# Shaping a nanobody against a HIRAN domain-containing protein

Our starting design was a nanobody that sat with its CDR3 loop along a strand of its target, a HIRAN domain-containing protein from Chromatiaceae, and its CDR1 loop against a hydrophobic patch. Every structure here was modelled, and every verdict on binding was predicted from the modelled interface, not measured.

The target: MSHPQRPAASVHEPCLDEAIIGRHLVIQRSRLAGFRHHEAPALLPALRAGSHLTLTAERDNPHDDDAVAIHWQGHMLGYLPRGENLVVARLLARQRRLSARIRRLVPDAEHNQRLQIEVLMH

The starting nanobody: QVQLQESGGGLEQAGDSLRLSCAASGLINIFGITGWFRQAPGKEREFVAYISWITGRTYYTNSVKGRFTISRDNAKNTVYLQMNSLKPEDTAVYYCARTDYYTTDFSEEEVDYWGQGTQVTVSS

Modelled complex:
Amino acid sequence: MSHPQRPAASVHEPCLDEAIIGRHLVIQRSRLAGFRHHEAPALLPALRAGSHLTLTAERDNPHDDDAVAIHWQGHMLGYLPRGENLVVARLLARQRRLSARIRRLVPDAEHNQRLQIEVLMH
Amino acid sequence: QVQLQESGGGLEQAGDSLRLSCAASGLINIFGITGWFRQAPGKEREFVAYISWITGRTYYTNSVKGRFTISRDNAKNTVYLQMNSLKPEDTAVYYCARTDYYTTDFSEEEVDYWGQGTQVTVSS
Repeated sequence: MSHPQRPAASVHEPCLDEAIIGRHLVIQRSRLAGFRHHEAPALLPALRAGSHLTLTAERDNPHDDDAVAIHWQGHMLGYLPRGENLVVARLLARQRRLSARIRRLVPDAEHNQRLQIEVLMH
Repeated sequence: QVQLQESGGGLEQAGDSLRLSCAASGLINIFGITGWFRQAPGKEREFVAYISWITGRTYYTNSVKGRFTISRDNAKNTVYLQMNSLKPEDTAVYYCARTDYYTTDFSEEEVDYWGQGTQVTVSS
């Protein structure tokens, strides 16, 4: 499939995104853990597929040394599940540039099925 | 693109063992997982087992736990399925499958690459 791929700024500035084939590498897809215990239910009407998310390693988390918190515009949505957080936590500890975005949103599903995210490496 | 080549299928007696191989070539995403599905005649294709390339974590469907072992050789880009204590119900075409990303939800919808399949037949 052919896409007009590059913003004009990317053409004039060789950067890691272009060196890594001009974008991001999807490295993981996960359901969000802890959805109902944070702000995510109230924010659901504003969330969309493609919404940018941030990843924060919580190395001081008393329940999980590998905890990775997920935020949308500064609002806490939840965590990567414990069974799925190790690789992302290690990459963040090595200061690798990662981002996340909403891949699929199913508002009427069970809480742990409402939000699928994907993690991208730059 | 990734190409998957299965080998090792064949005809076996119940109780015997067989080892399947899946060699991957092309651009390999190290975060992906590789595993096996199988399809018996007249049935839907079903998950058998997978292994994570980077972590080595494995998962098995209940009907094969304790009998099948999935493993990897990263140097050869190859995944193996050791099938012990074979039963007639293990008769199927076995497909190697791979994703370009880590997931624990290894369903047909998540698979990015399929092999062509190898026949395993187990007689009573």

Numbering is sequential along each chain and follows no antibody scheme. In CDR1, binder Phe31 nestled among target Leu25, Ile27, Val87, Leu91 and Met121, where strands met a helix, while binder Asn29 leaned on Leu25. In CDR2, Arg57 hydrogen-bonded to the backbone of target Gly83.

In CDR3, Tyr101 lay along the target strand and Tyr102 paired with its backbone. Binder Thr104 hydrogen-bonded to target Glu84, and binder Asp105 and Glu110 formed salt bridges with target Arg31 and Arg29, respectively. This was our first baseline, meaning the best design so far, on which the next variant was built.

## 1. Asp100Leu and Tyr101Phe

We begin in CDR3, where Asp100Leu with Tyr101Phe gave a large predicted loss. Binder Asp100 had only grazed target Val26, while Tyr101 had rested against target Val26, Ile27 and Arg29, hydrogen-bonding to that arginine. The variant, lacking both a charge and a hydroxyl, could not be placed reliably, and neither mutation could be blamed alone.

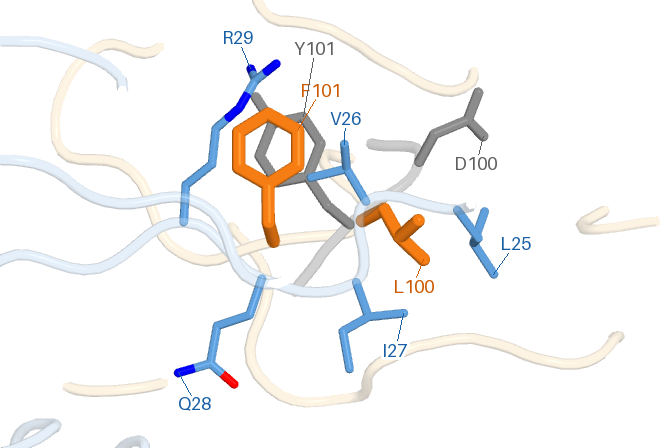
Asp100Leu and Tyr101Phe beside target Leu25 through Arg29, with old side chains in gray, new ones in orange and target residues in blue. Dashes in these pictures mark polar contacts in a single prediction; some don't hold up in repeat predictions, and the text doesn't count them.

## 2. Tyr101Trp

A predicted loss followed from Tyr101Trp alone. Tyrosine's fit along the target strand gave way to an uncertain placement. Tryptophan is also aromatic, so its extra bulk or different hydrogen-bonding geometry may have been the trouble.

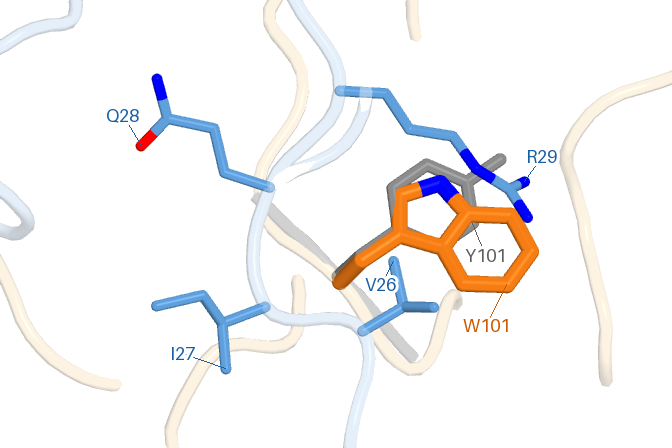
Tyr101Trp beside target Val26, Ile27, Gln28 and Arg29.

## 3. Thr104Val and Asp105Asn

Further along CDR3, Thr104Val with Asp105Asn left the prediction essentially unchanged, and the baseline stayed. Valine kept threonine's contact with target Glu84 but had no hydroxyl for the hydrogen bond. Neutral asparagine gave up the salt bridge to target Arg31. These polar links seemed dispensable, perhaps because water competes well for such groups.

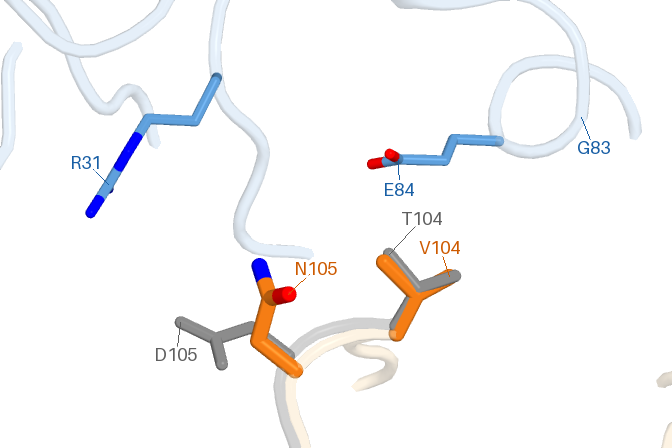
Thr104Val and Asp105Asn with target Arg31, Gly83 and Glu84.

## 4. Tyr101Leu

Tyr101Leu brought a large predicted loss. No dependable arrangement emerged, so we can only infer that a branched aliphatic chain was a poor substitute for a flat ring against target Val26, Ile27 and Arg29.

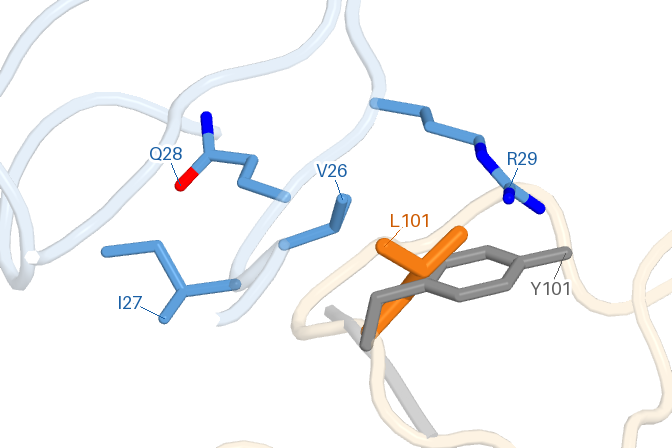
Tyr101Leu next to target Val26 through Arg29.

## 5. Phe31Leu and Tyr101Trp

When Phe31Leu in CDR1 was paired with Tyr101Trp, the predicted loss was large. The binder's rings on the hydrophobic patch and on the strand had both been replaced, and its position became unclear. Tryptophan alone had cost less, suggesting that the smaller leucine added to the damage.

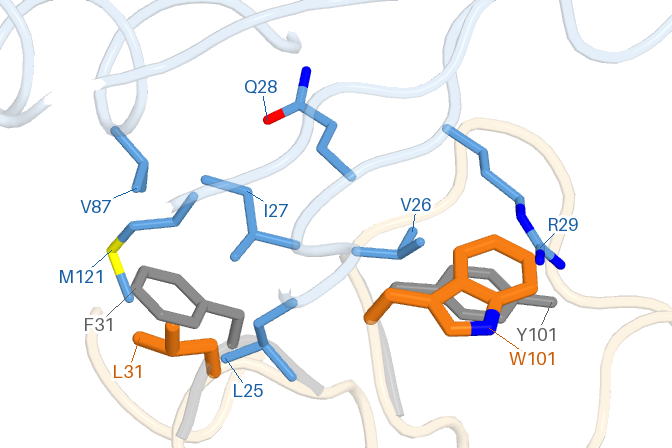
Phe31Leu and Tyr101Trp, laid onto the earlier design's pose, with target Leu25 through Arg29, Val87 and Met121.

## 6. Ile54Asp and Tyr102Arg

Ile54Asp in CDR2 and Tyr102Arg in CDR3 came out about level with the baseline and were not kept. Binder position 54 skimmed target Val87 before and after. Arg102 retained the backbone hydrogen bonds to target Ile27 and Arg29 and the contact with Gln28, while trading Glu84 for Val87. Elsewhere, binder Asn29 came off target Leu25. Backbone pairing needs no particular side chain, which may explain the tolerance.

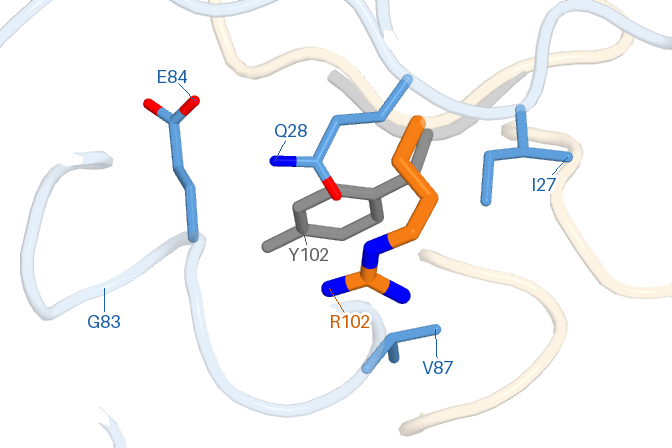
Tyr102Arg among target Ile27, Gln28, Gly83, Glu84 and Val87.

## 7. Tyr101Asp

For Tyr101Asp, the result was a large predicted loss. You might expect an acid to suit target Arg29, but the model found no convincing placement. Short, charged aspartate probably could not replace the ring's cover over target Val26 and Ile27.

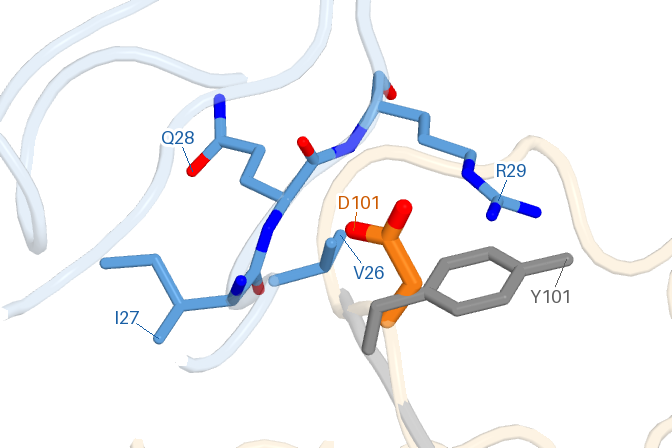
Tyr101Asp, laid onto the earlier design's pose, beside target Val26 through Arg29.

## 8. Tyr101Phe and Val111Ile

Tyr101Phe with Val111Ile, both in CDR3, gave a predicted gain and became the baseline. Phe101 lay against target Gln28 and Arg29 without tyrosine's hydrogen bond, while binder position 111 had no stable target contact in either form. Binder Asn29 gained a hydrogen bond to the backbone of target Val26, and binder Glu110 lost its bridge to target Arg29.

We cannot divide the credit, but the hydroxyl was evidently not essential. Looking back, that cast suspicion on Asp100Leu in the first variant.

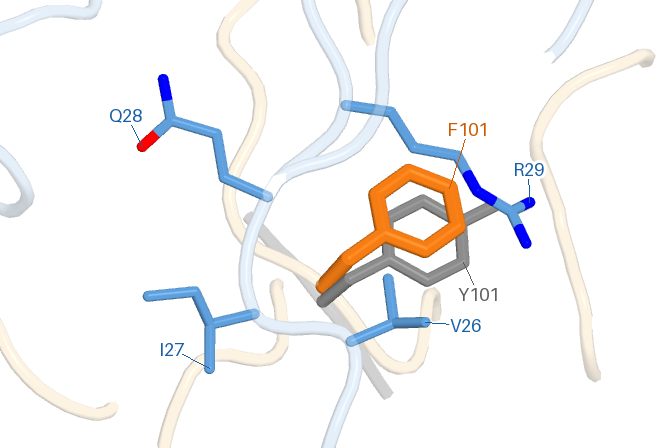
Tyr101Phe alongside target Val26, Ile27, Gln28 and Arg29.

## 9. Phe31Lys

On this new baseline, Phe31Lys produced a large predicted loss. Phenylalanine had occupied the target's hydrophobic patch, and with lysine the binder had no trustworthy position. Burying a charge among nonpolar side chains was likely too costly.

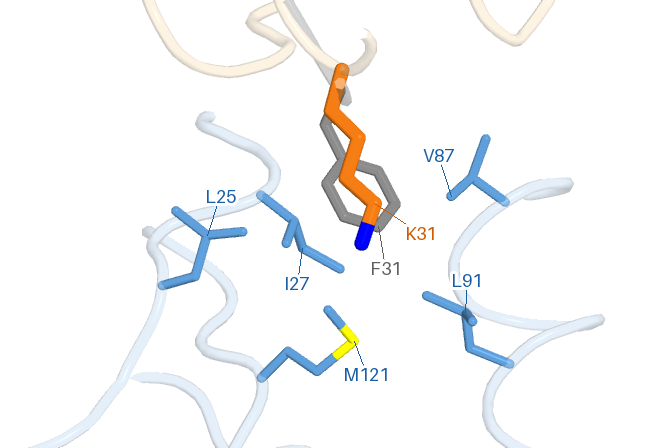
Phe31Lys with target Leu25, Ile27, Val87, Leu91 and Met121.

## 10. Phe31Thr and Phe101Tyr

Next came Phe31Thr with the reversion Phe101Tyr, and with them a large predicted loss. The new contacts could not be read with confidence. Tyrosine had been workable at binder position 101 before, so the likelier cause was threonine, small and polar for the hydrophobic patch, though it was never tested alone.

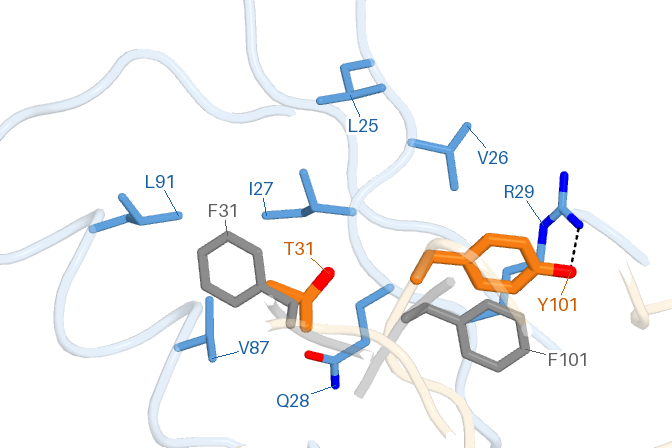
Phe31Thr and Phe101Tyr with target Leu25 through Arg29, Val87 and Leu91.

## 11. Phe31Met

Phe31Met registered a predicted loss. Methionine is hydrophobic, which may be why it cost less than lysine, but its flexible chain lacks the broad face that phenylalanine had offered the patch. The binder's placement was again uncertain.

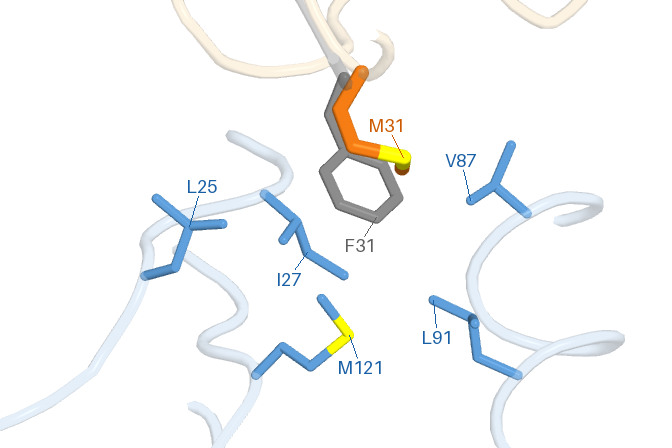
Phe31Met near target Leu25, Ile27, Val87, Leu91 and Met121.

## 12. Asn29Ser

Asn29Ser, in CDR1, yielded a predicted gain and was carried forward. Serine only brushed target Leu25 and lost asparagine's hydrogen bond to the backbone of target Val26.

Notice what happened in CDR3, though. Phe101 reached target Val26, Thr103 hydrogen-bonded to the backbone of target Arg29, and Glu110 recovered its salt bridge to that arginine. A smaller residue in one loop may have let the other settle closer.

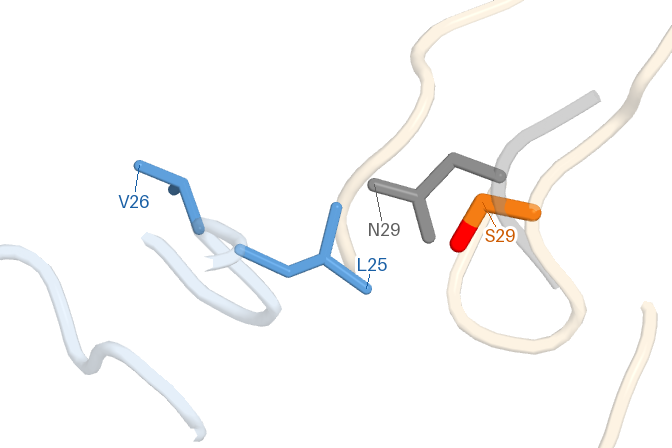
Asn29Ser beside target Leu25 and Val26.

## 13. Ile33Val and Trp53Arg

Together, Ile33Val in CDR1 and Trp53Arg in CDR2 delivered a predicted gain, and both joined the baseline. Neither position touched the target consistently, before or after, and binder Thr103 lost its hydrogen bond to target Arg29. The contacts did not explain this result.

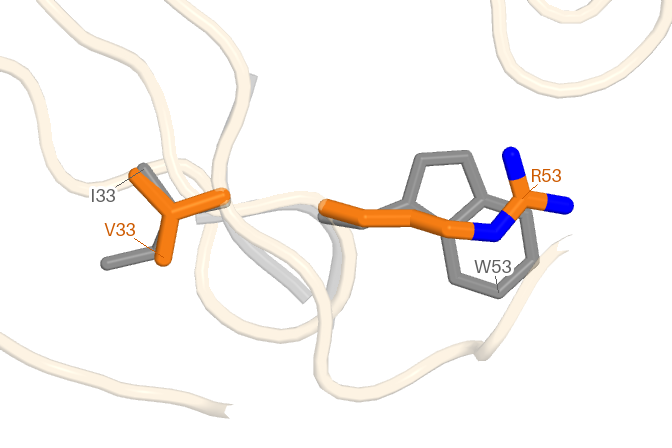
Ile33Val and Trp53Arg, with no target residue near enough to draw.

## 14. Phe31His and Glu109Asp

Combining Phe31His with Glu109Asp in CDR3 led to a predicted loss. The binder shifted, and the more polar histidine kept only target Ile27 from the hydrophobic patch. Asp109 formed a salt bridge with target Arg104, which glutamate had scarcely reached. The new bridge apparently could not offset the lost packing, although the mutations were not separated.

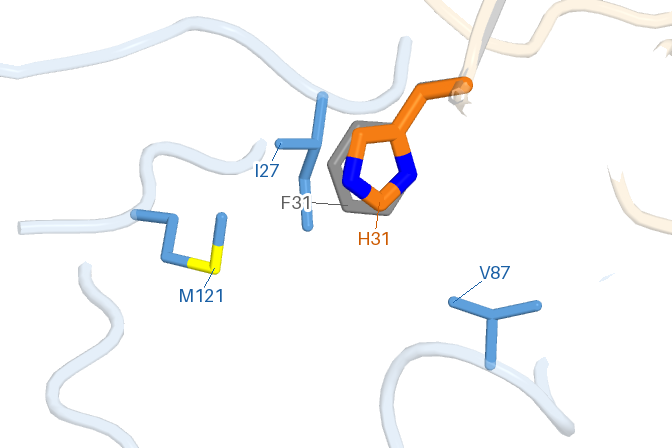
Phe31His, with the old binder laid onto the new pose, near target Ile27, Val87 and Met121.

## 15. Phe31Met

Tried on the updated baseline, Phe31Met showed a predicted loss. This time the contacts were readable: methionine held target Ile27 and Val87 but let go of Leu25, Leu91 and Met121. Binder Phe101 also slipped off target Gln28. That supported the idea that the patch needed breadth as well as hydrophobicity.

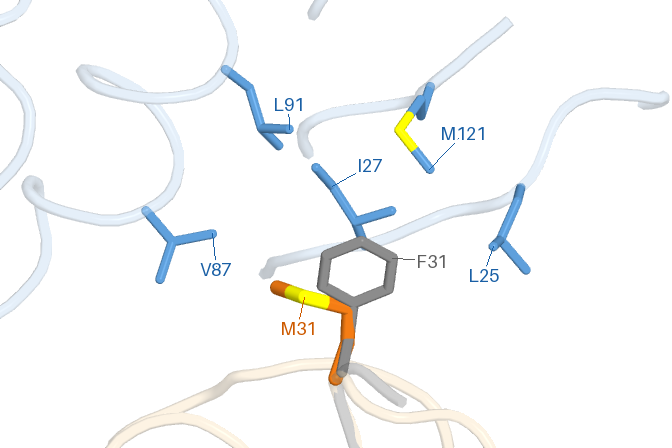
Phe31Met with target Leu25, Ile27, Val87, Leu91 and Met121.

## 16. Arg57Ile and Ser107Asp

The prediction held steady with Arg57Ile in CDR2 and Ser107Asp in CDR3, and neither was retained. Binder Arg57 no longer had a lasting bond to target Gly83, and isoleucine added no contact. Asp107 just reached target Arg31, where serine had made no stable contact, so little changed at the interface.

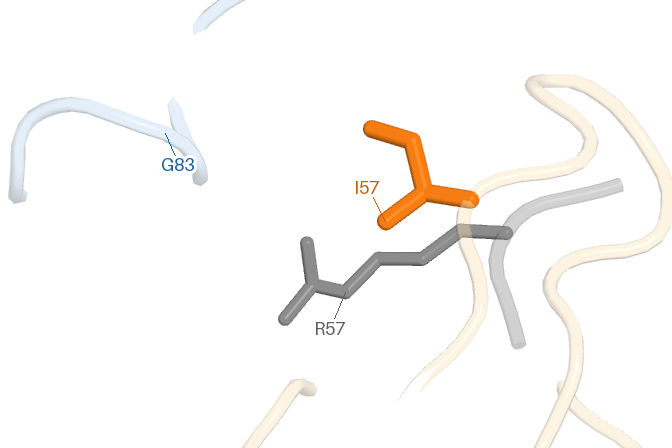
Arg57Ile near target Gly83.

## 17. Phe31Tyr

Phe31Tyr gave neither a predicted gain nor a loss, and phenylalanine stayed. Tyrosine met the same target residues, Leu25, Ile27, Val87, Leu91 and Met121. The shared ring appeared to do the work, with the hydroxyl simply tolerated.

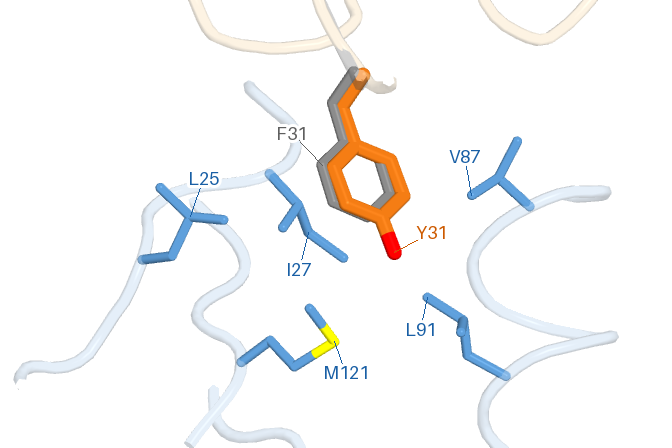
Phe31Tyr among target Leu25, Ile27, Val87, Leu91 and Met121.

## What this target wants from a binder

The best design was variant 13, carrying Asn29Ser, Ile33Val, Trp53Arg, Tyr101Phe and Val111Ile. It showed a large predicted gain over the start, with an interface modelled at moderate confidence.

Its sequence: QVQLQESGGGLEQAGDSLRLSCAASGLISIFGVTGWFRQAPGKEREFVAYISRITGRTYYTNSVKGRFTISRDNAKNTVYLQMNSLKPEDTAVYYCARTDFYTTDFSEEEIDYWGQGTQVTVSS

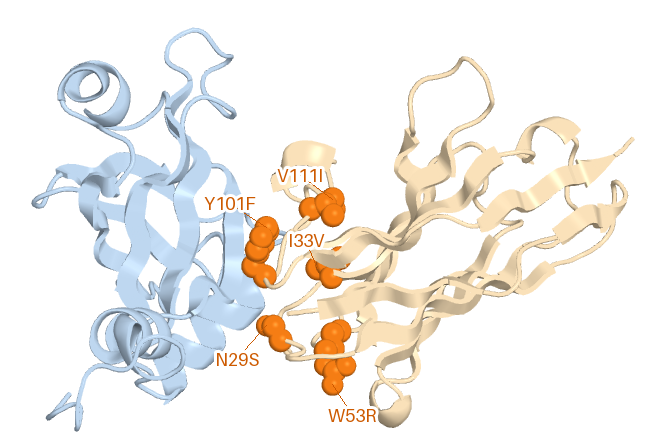
The final complex, with the target in pale blue, the binder in pale orange and side chains that differ from the start as orange spheres.

So what should we take away? The predictions favored a six-membered aromatic ring at binder position 31, phenylalanine or tyrosine, spanning the target's hydrophobic patch. They favored a similar ring at position 101, where the final phenylalanine lay along target Val26 through Arg29. Beside it, binder position 102 paired with the target backbone as either tyrosine or arginine, and at binder position 29 serine was preferred to asparagine.

Polar side-chain contacts seemed more negotiable. Binder Glu110 ended up bridging target Arg29, Arg103 and Arg104, making an acid a reasonable choice there, but the polar bonds of binder Thr104 and Asp105 could go at little predicted cost.

The predictions argued against tryptophan, leucine or aspartate at binder position 101, and against small, flexible or charged replacements at position 31, where histidine also looked doubtful. Above all, they favored keeping a flat ring on the patch, another on the strand, and the backbone pairing alongside.